Researcher: The target is Large polyvalent protein associated domain-containing protein, from Lachnospiraceae: MITTEELKKVEGNYFEVLQTGAFAVTLRSKNTGHYWHLIEREYPTFRHFVIYHKHNDSDEYHTQGTACNLTEAVSGIKSHDEFQMNGRKKVWKGKGRI

The starting antibody Fv, numbered sequentially along each chain, is: VH: EVQLVESGGGLVQPGGSLRLSCAASGFTIRFTIMHWVRQAPGKGLEWVGWISAYFGITDYADSVKGRFTISADTSKNTAYLQMNSLRAEDTAVYYCAREDSPKMYWGQGTLVTVSS VL: DIQMTQSPSSLSASVGDRVTITCRASQDIFMALAWYQQKPGKAPKLLIYSASSLESGVPSRFSGSGSGTDFTLTISSLQPEDFATYYCQQDLDLDWTFGQGTKVEIK

Structure prediction before any mutation:
């Protein structure tokens, strides 16, 4: 079960928390505008998160990966966002010396 | 107490459409994940897709993306599988299943036959 | 996606035999594996969840073991009602995948 303490560690300055349930949360990155759905899976001896991702509200989600805990899932999203933003900031790539 | 009853199967021509229903009782589908799984005659089990009604999220197997749509009516406690552009290879018994990690609950299935 | 490979595809056995069926995942799925029994014209019946946990009402002659990528279903003393097809399923993510099945037939 996702605890209130775990949800507090989702950085409100980076993510908008759109919807919460006992075993899942939907986030929107303030940096990319992308949507992320994190589903907790709990077994007798371990717990992990399945990460679903889409770019736009009208898109369908797809599996992006898994994480051992919510902190790791958030870190993975931020790393993905940095890759996406660098790909979208092509001006700095082509013009550093001119 | 938990029951899942599929209905709506039948014979349909290739290119046709069919809507399956999964009526649930003993739990509220709003706060669960519901799956569809199919089994072609004499073949193994193939996952079709899932829905989370509360979050409004679906996912699909590649074999049915763009042709099948999963939906839910929480007021009727019923999940649906809309199947469009049907092909002969879609012939199968279709099961609905409730995700209650780590356990799963299954309906009895409904047969869909796609044939000229 | 996660591929599940079951072995053998079929086997013949006598009542009282010990039967072993294996399942291999294409990646680490930890303990996120279920075993099902299916008889003709029936829905799959859950036997084992979380690799080794016995579902309520399932006879103790059924057992599951393994973690990571390699998993085993064992029937310690085969009974007449155990002649059926058996499937493994990964449930690490919600995009379920199944093994191709193992048919256990009377010898």
């Amino acid at each position: 079960m996702i605890t209130t303490e775990e949800l507090k560690k989702v950085e409100g300055n980076y993510f908008e928390v759109l919807q919460t349930g006992a075993f899942a949360v939907t986030l929107r990155s303030k940096n990319t505008g992308h949507y992320w759905h994190l589903i907790e899976r709990e077994y007798p001896t371990f717990r992990h998160f399945v990460i679903y991702h889409k770019h736009n509200d009208s898109d369908e989600y797809h599996t992006q990966g898994t994480a051992c805990n919510l902190t790791e899932a958030v870190s993975g999203i931020k790393s993905h966002d940095e890759f996406q933003m660098n790909g979208r900031k092509k001006v700095w790539k082509g013009k550093g010396r001119i | 107490e938990v029951q899942l009853v599929e209905s709506g199967g039948g014979l349909v021509q290739p290119g046709g459409s069919l809507r399956l229903s999964c009526a649930a009782s003993g739990f509220t589908i709003r706060f669960t994940i519901m799956h569809w799984v199919r089994q072609a005659p004499g073949k193994g089990l193939e996952w079709v897709g899932w829905i989370s009604a509360y979050f409004g999220i679906t996912d699909y197997a590649d074999s049915v993306k763009g042709r099948f749509t999963i939906s839910a009516d929480t007021s009727k406690n019923t999940a649906y599988l809309q199947m469009n552009s049907l092909r002969a290879e879609d012939t199968a018994v279709y099961y609905c299943a409730r995700e209650d990690s780590p356990k799963m609950y299954w309906g009895q299935g409904t047969l869909v036959t796609v044939s000229s | 996606d996660i591929q599940m490979t079951q072995s053998p595809s079929s086997l013949s056995a006598s009542v009282g035999d010990r039967v072993t069926i294996t399942c291999r995942a294409s990646q680490d799925i930890f303990m996120a594996l279920a075993w099902y029994q299916q008889k003709p014209g029936k829905a799959p019946k859950l036997l084992i969840y979380s690799a080794s946990s016995l579902e309520s009402g399932v006879p103790s002659r059924f057992s599951g073991s393994g973690s990571g990528t390699d998993f085993t279903l064992t029937i310690s003393s085969l009974q007449p009602e155990d002649f059926a097809t058996y499937y493994c399923q990964q449930d690490l993510d919600l995009d379920w995948t199944f093994g191709q099945g193992t048919k256990v037939e009377i010898k």

Modeller: All structures here, and every judgement of whether an edit strengthens, weakens or preserves binding, are computed rather than measured.

Researcher: What does H:I57K do, in CDR-H2 of the heavy chain?

Modeller: It is predicted to be severely damaging. H:Ile57 rests against the target's His37 and Tyr61, and with lysine the antibody cannot be placed reliably. A flexible, charged side chain probably fits these rings less well than a branched hydrocarbon.

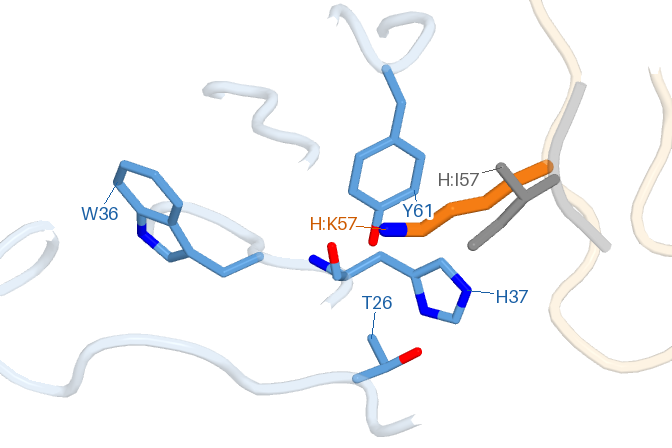
H:I57K overlaid on the earlier pose near target Thr26, Trp36, His37 and Tyr61, with the old side chain gray, the new one orange and target residues blue. Here and below, any dashes link polar atoms that lie close in one sampled model; some don't hold up in repeat predictions, and the text doesn't count them.

Researcher: And L:F30R, in CDR-L1 of the light chain?

Modeller: The modelled interface improves, making this the best design so far. Arginine lies against target Phe46, as phenylalanine does. Elsewhere, L:Leu92 gains contact with target Tyr43 and Phe46, and H:Ser101 hydrogen-bonds to the backbone of target Glu42, while L:Ser50 leaves target Pro44. The benefit may come from these surrounding adjustments.

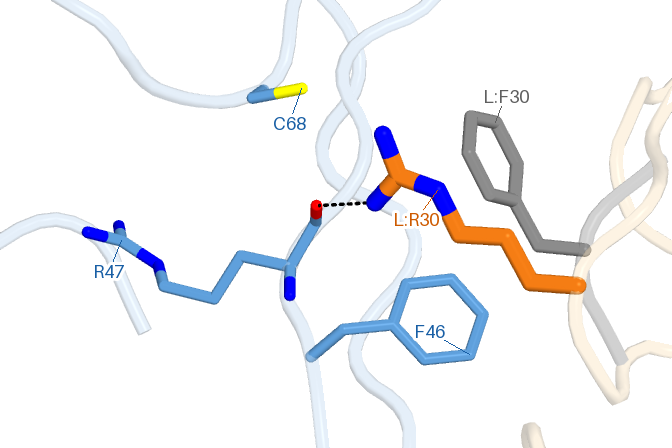
L:F30R beside target Phe46, Arg47 and Cys68.

Researcher: What about H:W50M, in CDR-H2?

Modeller: The edit is predicted to be damaging. H:Trp50 covers target Ile39 and Tyr52, whereas methionine only grazes the tyrosine. H:Tyr54 also loses its hydrogen bond to the backbone of target Thr20. New hydrogen bonds elsewhere apparently cannot replace the broad ring's packing.

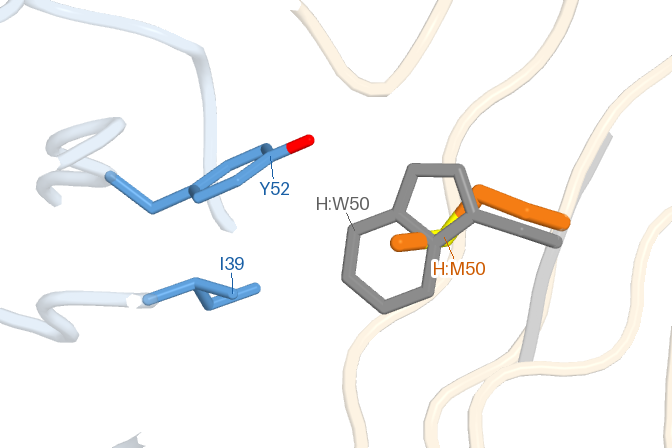
H:W50M with target Ile39 and Tyr52.

Researcher: How does H:W50E compare with the best design so far?

Modeller: The modelled interface deteriorates sharply, and no dependable binding pose emerges. Glutamate removes the aromatic surface and would put a charge against target Ile39 and Tyr52, where shedding its water is probably costly.

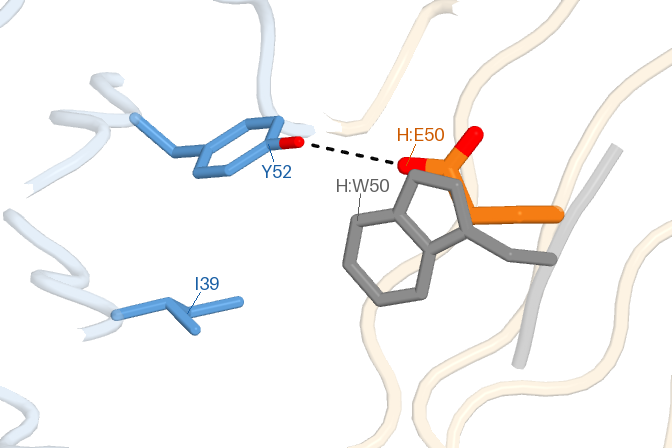
H:W50E near target Ile39 and Tyr52.

Researcher: What happens with H:F55W, in the same loop?

Modeller: It is predicted to be highly damaging. H:Phe55 nestles among the target's strand residues Gln19, Thr20, Gly21, Ala24, Val25 and His37. The tryptophan variant has no convincing placement, suggesting that this site cannot accommodate a larger ring.

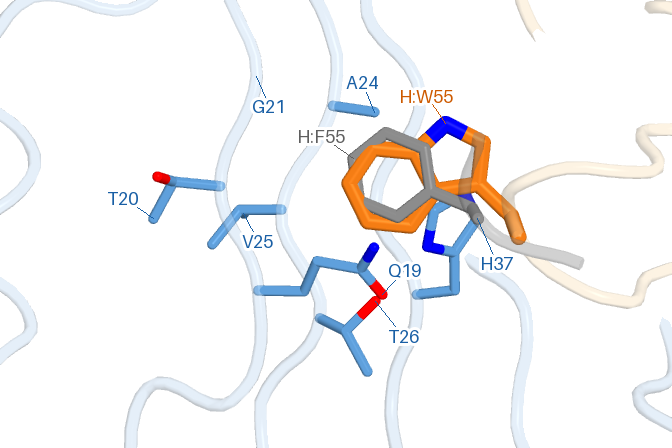
H:F55W among target Gln19, Thr20, Gly21, Ala24, Val25 and His37.

Researcher: And asparagine at heavy position 57, H:I57N?

Modeller: The modelled interface deteriorates greatly. Yet asparagine still touches target His37 and Tyr61 and adds a hydrogen bond to the histidine, so the contacts do not explain the loss. Taken with lysine, it suggests a preference for a nonpolar side chain.

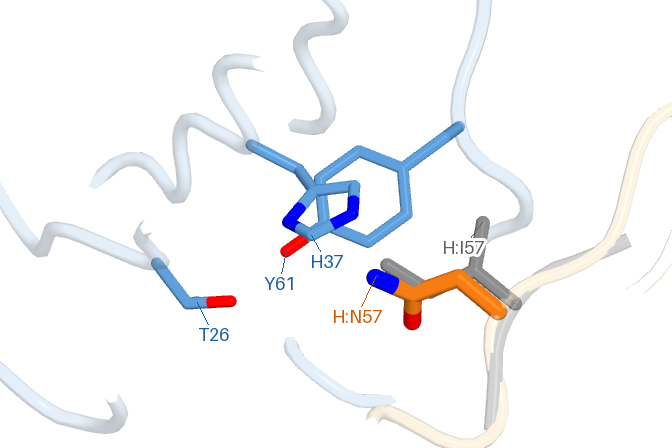
H:I57N beside target Thr26, His37 and Tyr61.

Researcher: What does H:S101F do in CDR-H3?

Modeller: It is predicted to be advantageous, and joins L:F30R in the best design so far. Serine's hydrogen bond to the backbone of target Glu42 gives way to a ring lying across target Arg41, Glu42 and Tyr43. The light chain gains contacts too, including a hydrogen bond from L:Asp91 to target Tyr43. Broader packing plausibly outweighs the lost bond.

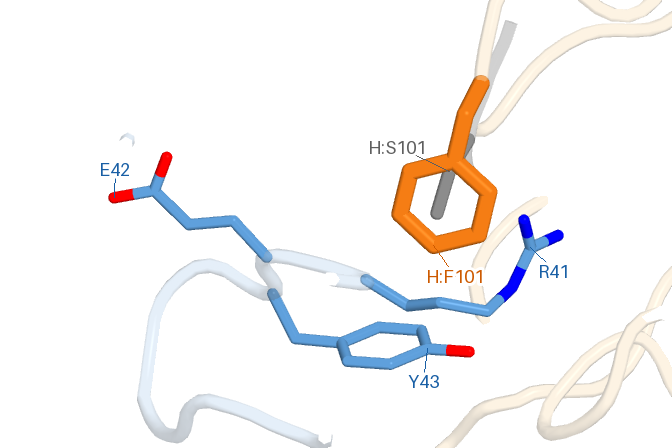
H:S101F with target Arg41, Glu42 and Tyr43.

Researcher: Back in CDR-H2, how does H:F55K fare?

Modeller: This variant is predicted to be severely damaging. Phenylalanine's fit against the target around Ala24, Val25 and His37 is replaced by an uncertain pose. Since tryptophan also fares badly, both shape and nonpolar character seem to matter.

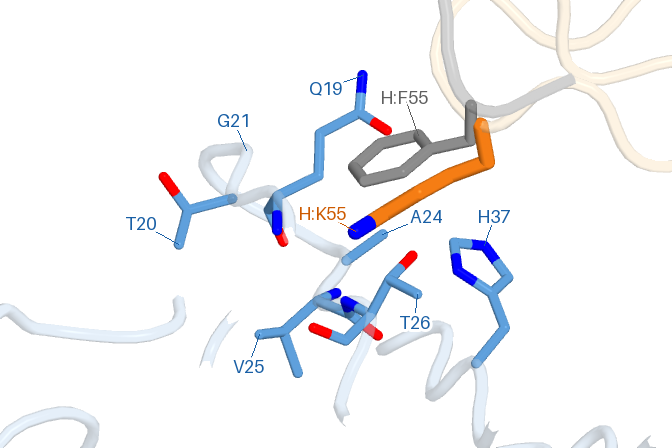
H:F55K overlaid on the earlier pose, near target Gln19, Thr20, Ala24, Val25 and His37.

Researcher: What about L:L94D, in CDR-L3?

Modeller: The modelled interface deteriorates drastically. L:Leu94 sits against target Ile39, Arg41 and Val50, while the aspartate variant cannot be positioned with confidence. Despite the nearby arginine, a carboxylate probably suits those hydrophobic neighbours poorly.

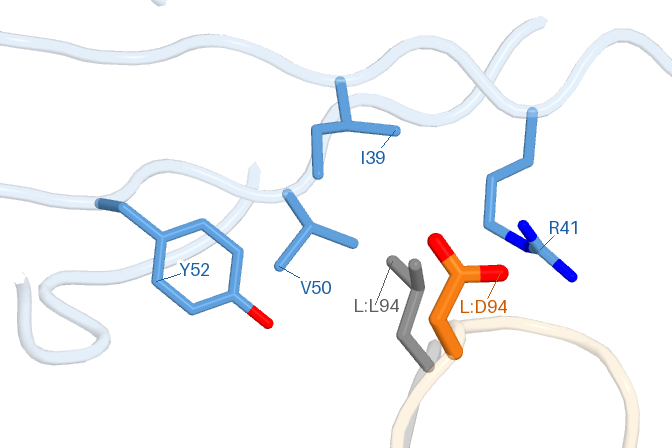
L:L94D overlaid on the earlier pose, with target Ile39, Arg41, Val50 and Tyr52.

Researcher: And L:W96L, further along that loop?

Modeller: The modelled interface improves, so this edit is carried forward. Both side chains only brush target Arg41, and L:Leu92 loses a backbone hydrogen bond to that residue. The contacts leave the gain unexplained.

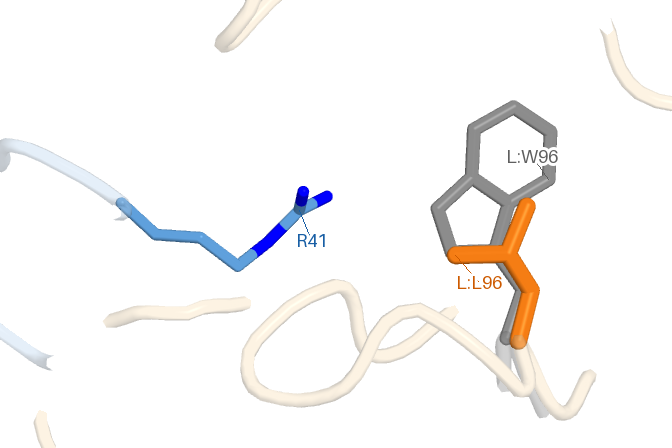
L:W96L near target Arg41.

Researcher: What follows from L:R30V, in CDR-L1?

Modeller: It is predicted to be tolerated, with essentially no change, so L:Arg30 stays. Valine keeps the contact with target Phe46, which suggests that a positive charge is not required here.

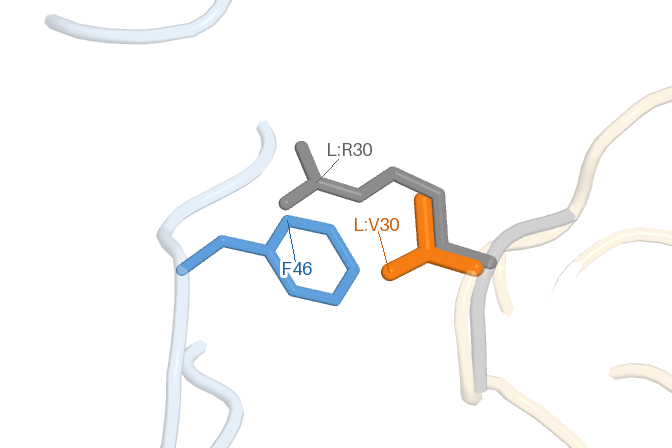
L:R30V beside target Phe46.

Researcher: How about H:E99Q, in CDR-H3?

Modeller: The edit is predicted to be damaging. H:Glu99 forms a salt bridge with target Arg41, which glutamine reduces to a hydrogen bond. L:Asp91 also loses a hydrogen bond to target Tyr43, and some packing elsewhere disappears. Because glutamate and glutamine are similar in size, the missing charge is the likely cause.

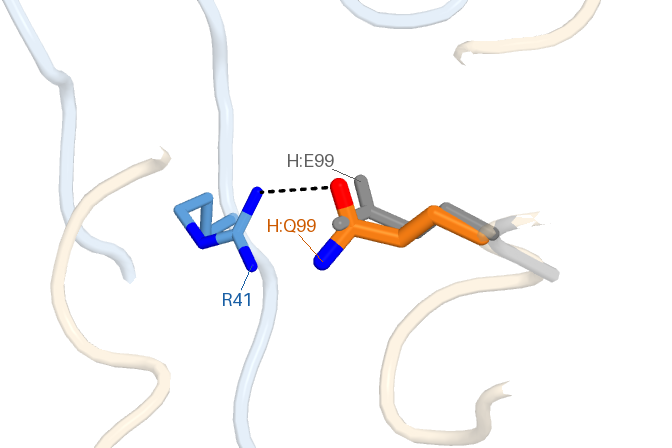
H:E99Q with target Arg41.

Researcher: And H:F101D, nearby?

Modeller: The modelled interface deteriorates sharply. Aspartate makes a salt bridge with target Arg41 and a hydrogen bond to the backbone of target Glu42, but gives up the ring's packing against target Arg41 and Tyr43. H:Ile57 and L:Leu94 also lose touch with target Tyr52 and Val50, respectively. Covering this patch appears more valuable than adding another charge partner.

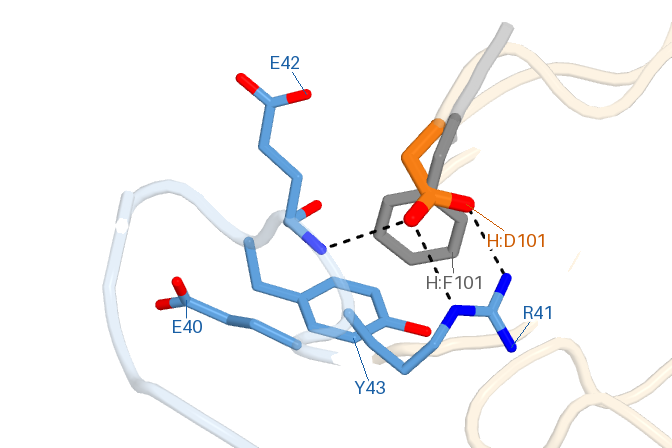
H:F101D among target Glu40, Arg41, Glu42 and Tyr43.

Researcher: What does L:D93S do in CDR-L3?

Modeller: The modelled interface holds about steady, and the best design so far keeps aspartate. L:Asp93 only skims target Arg41, His48, Val50 and Thr66, and serine stays just within reach of the arginine and valine. Neither seems to contribute much.

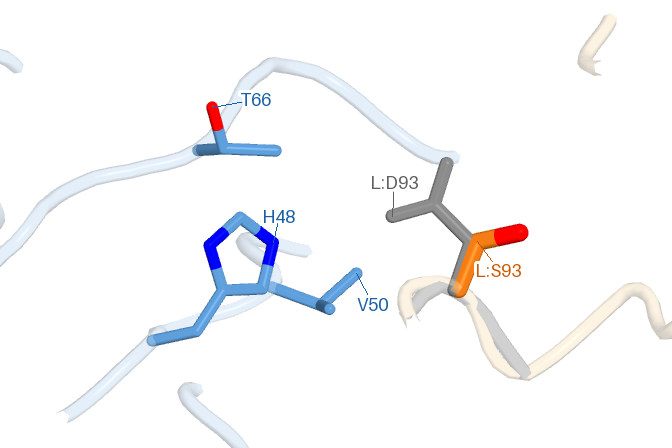
L:D93S near target His48, Val50 and Thr66.

Researcher: What about histidine in CDR-H2, H:W50H?

Modeller: It is predicted to be damaging. The smaller ring loses tryptophan's contact with target Ile39 and scarcely reaches target Tyr52, while H:Tyr54 loses packing against target Gln19 and its bond to target Thr20. As with methionine, the side chain probably offers too little surface.

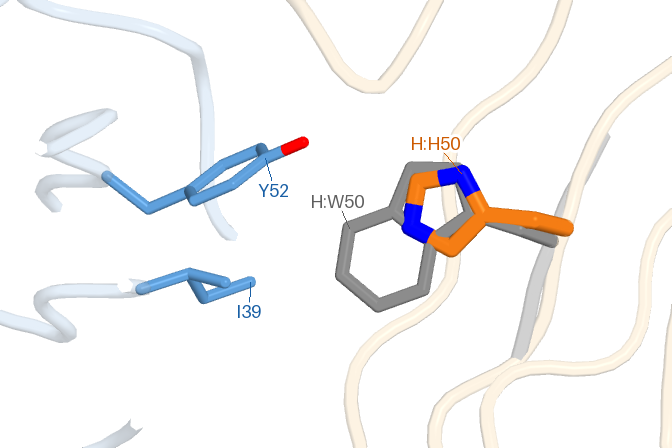
H:W50H beside target Ile39 and Tyr52.

Researcher: And L:L92H, in CDR-L3?

Modeller: The modelled interface deteriorates. L:Leu92 lies against target Tyr43, Phe46 and His48. Histidine keeps the packing and backbone hydrogen bond with target His48 and reaches target Thr66, but leaves the other rings. Nonpolar leucine seems the better match for this aromatic cluster.

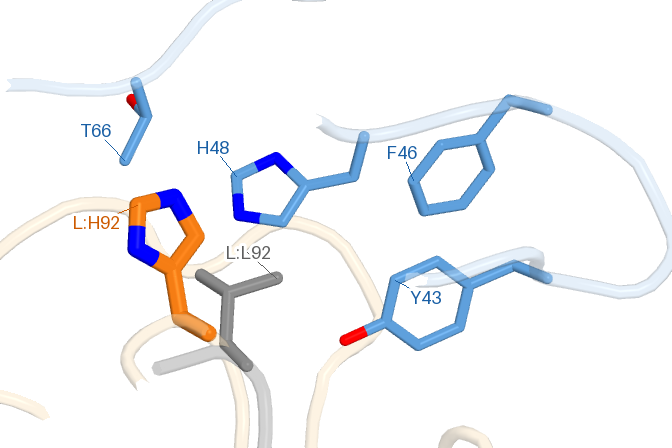
L:L92H with target Tyr43, Phe46, His48 and Thr66.

Researcher: Which design comes out best overall?

Modeller: The one combining L:F30R, H:S101F and L:W96L, whose modelled interface is confidently placed and greatly improved over the start: VH: EVQLVESGGGLVQPGGSLRLSCAASGFTIRFTIMHWVRQAPGKGLEWVGWISAYFGITDYADSVKGRFTISADTSKNTAYLQMNSLRAEDTAVYYCAREDFPKMYWGQGTLVTVSS VL: DIQMTQSPSSLSASVGDRVTITCRASQDIRMALAWYQQKPGKAPKLLIYSASSLESGVPSRFSGSGSGTDFTLTISSLQPEDFATYYCQQDLDLDLTFGQGTKVEIK

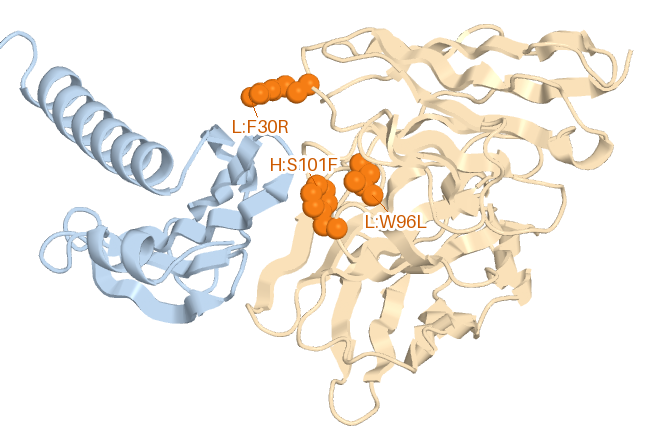
The final complex, with the target pale blue, the binder pale orange and the side chains of L:Arg30, H:Phe101 and L:Leu96 as orange spheres.

Researcher: What does this target want from a binder?

Modeller: The predictions favor well-fitted nonpolar side chains across its strands. In CDR-H2, that means broad H:Trp50 over target Ile39 and Tyr52, H:Phe55 against target Ala24, Val25 and His37, and branched H:Ile57 by target His37 and Tyr61. In CDR-L3, it means L:Leu92 in the aromatic cluster and L:Leu94 against target Ile39 and Val50. Around target Arg41, they favor a negative charge from H:Glu99 together with aromatic cover from H:Phe101.

There is more freedom in the light chain at position 30, which accepts arginine or valine, and 93, which accepts aspartate or serine. At its position 96, leucine is preferred to tryptophan for unclear reasons.

The predictions argue against shrinking H:Trp50, enlarging H:Phe55, neutralizing H:Glu99, or putting polar or charged groups at the main packing positions, even where they add a hydrogen bond or salt bridge.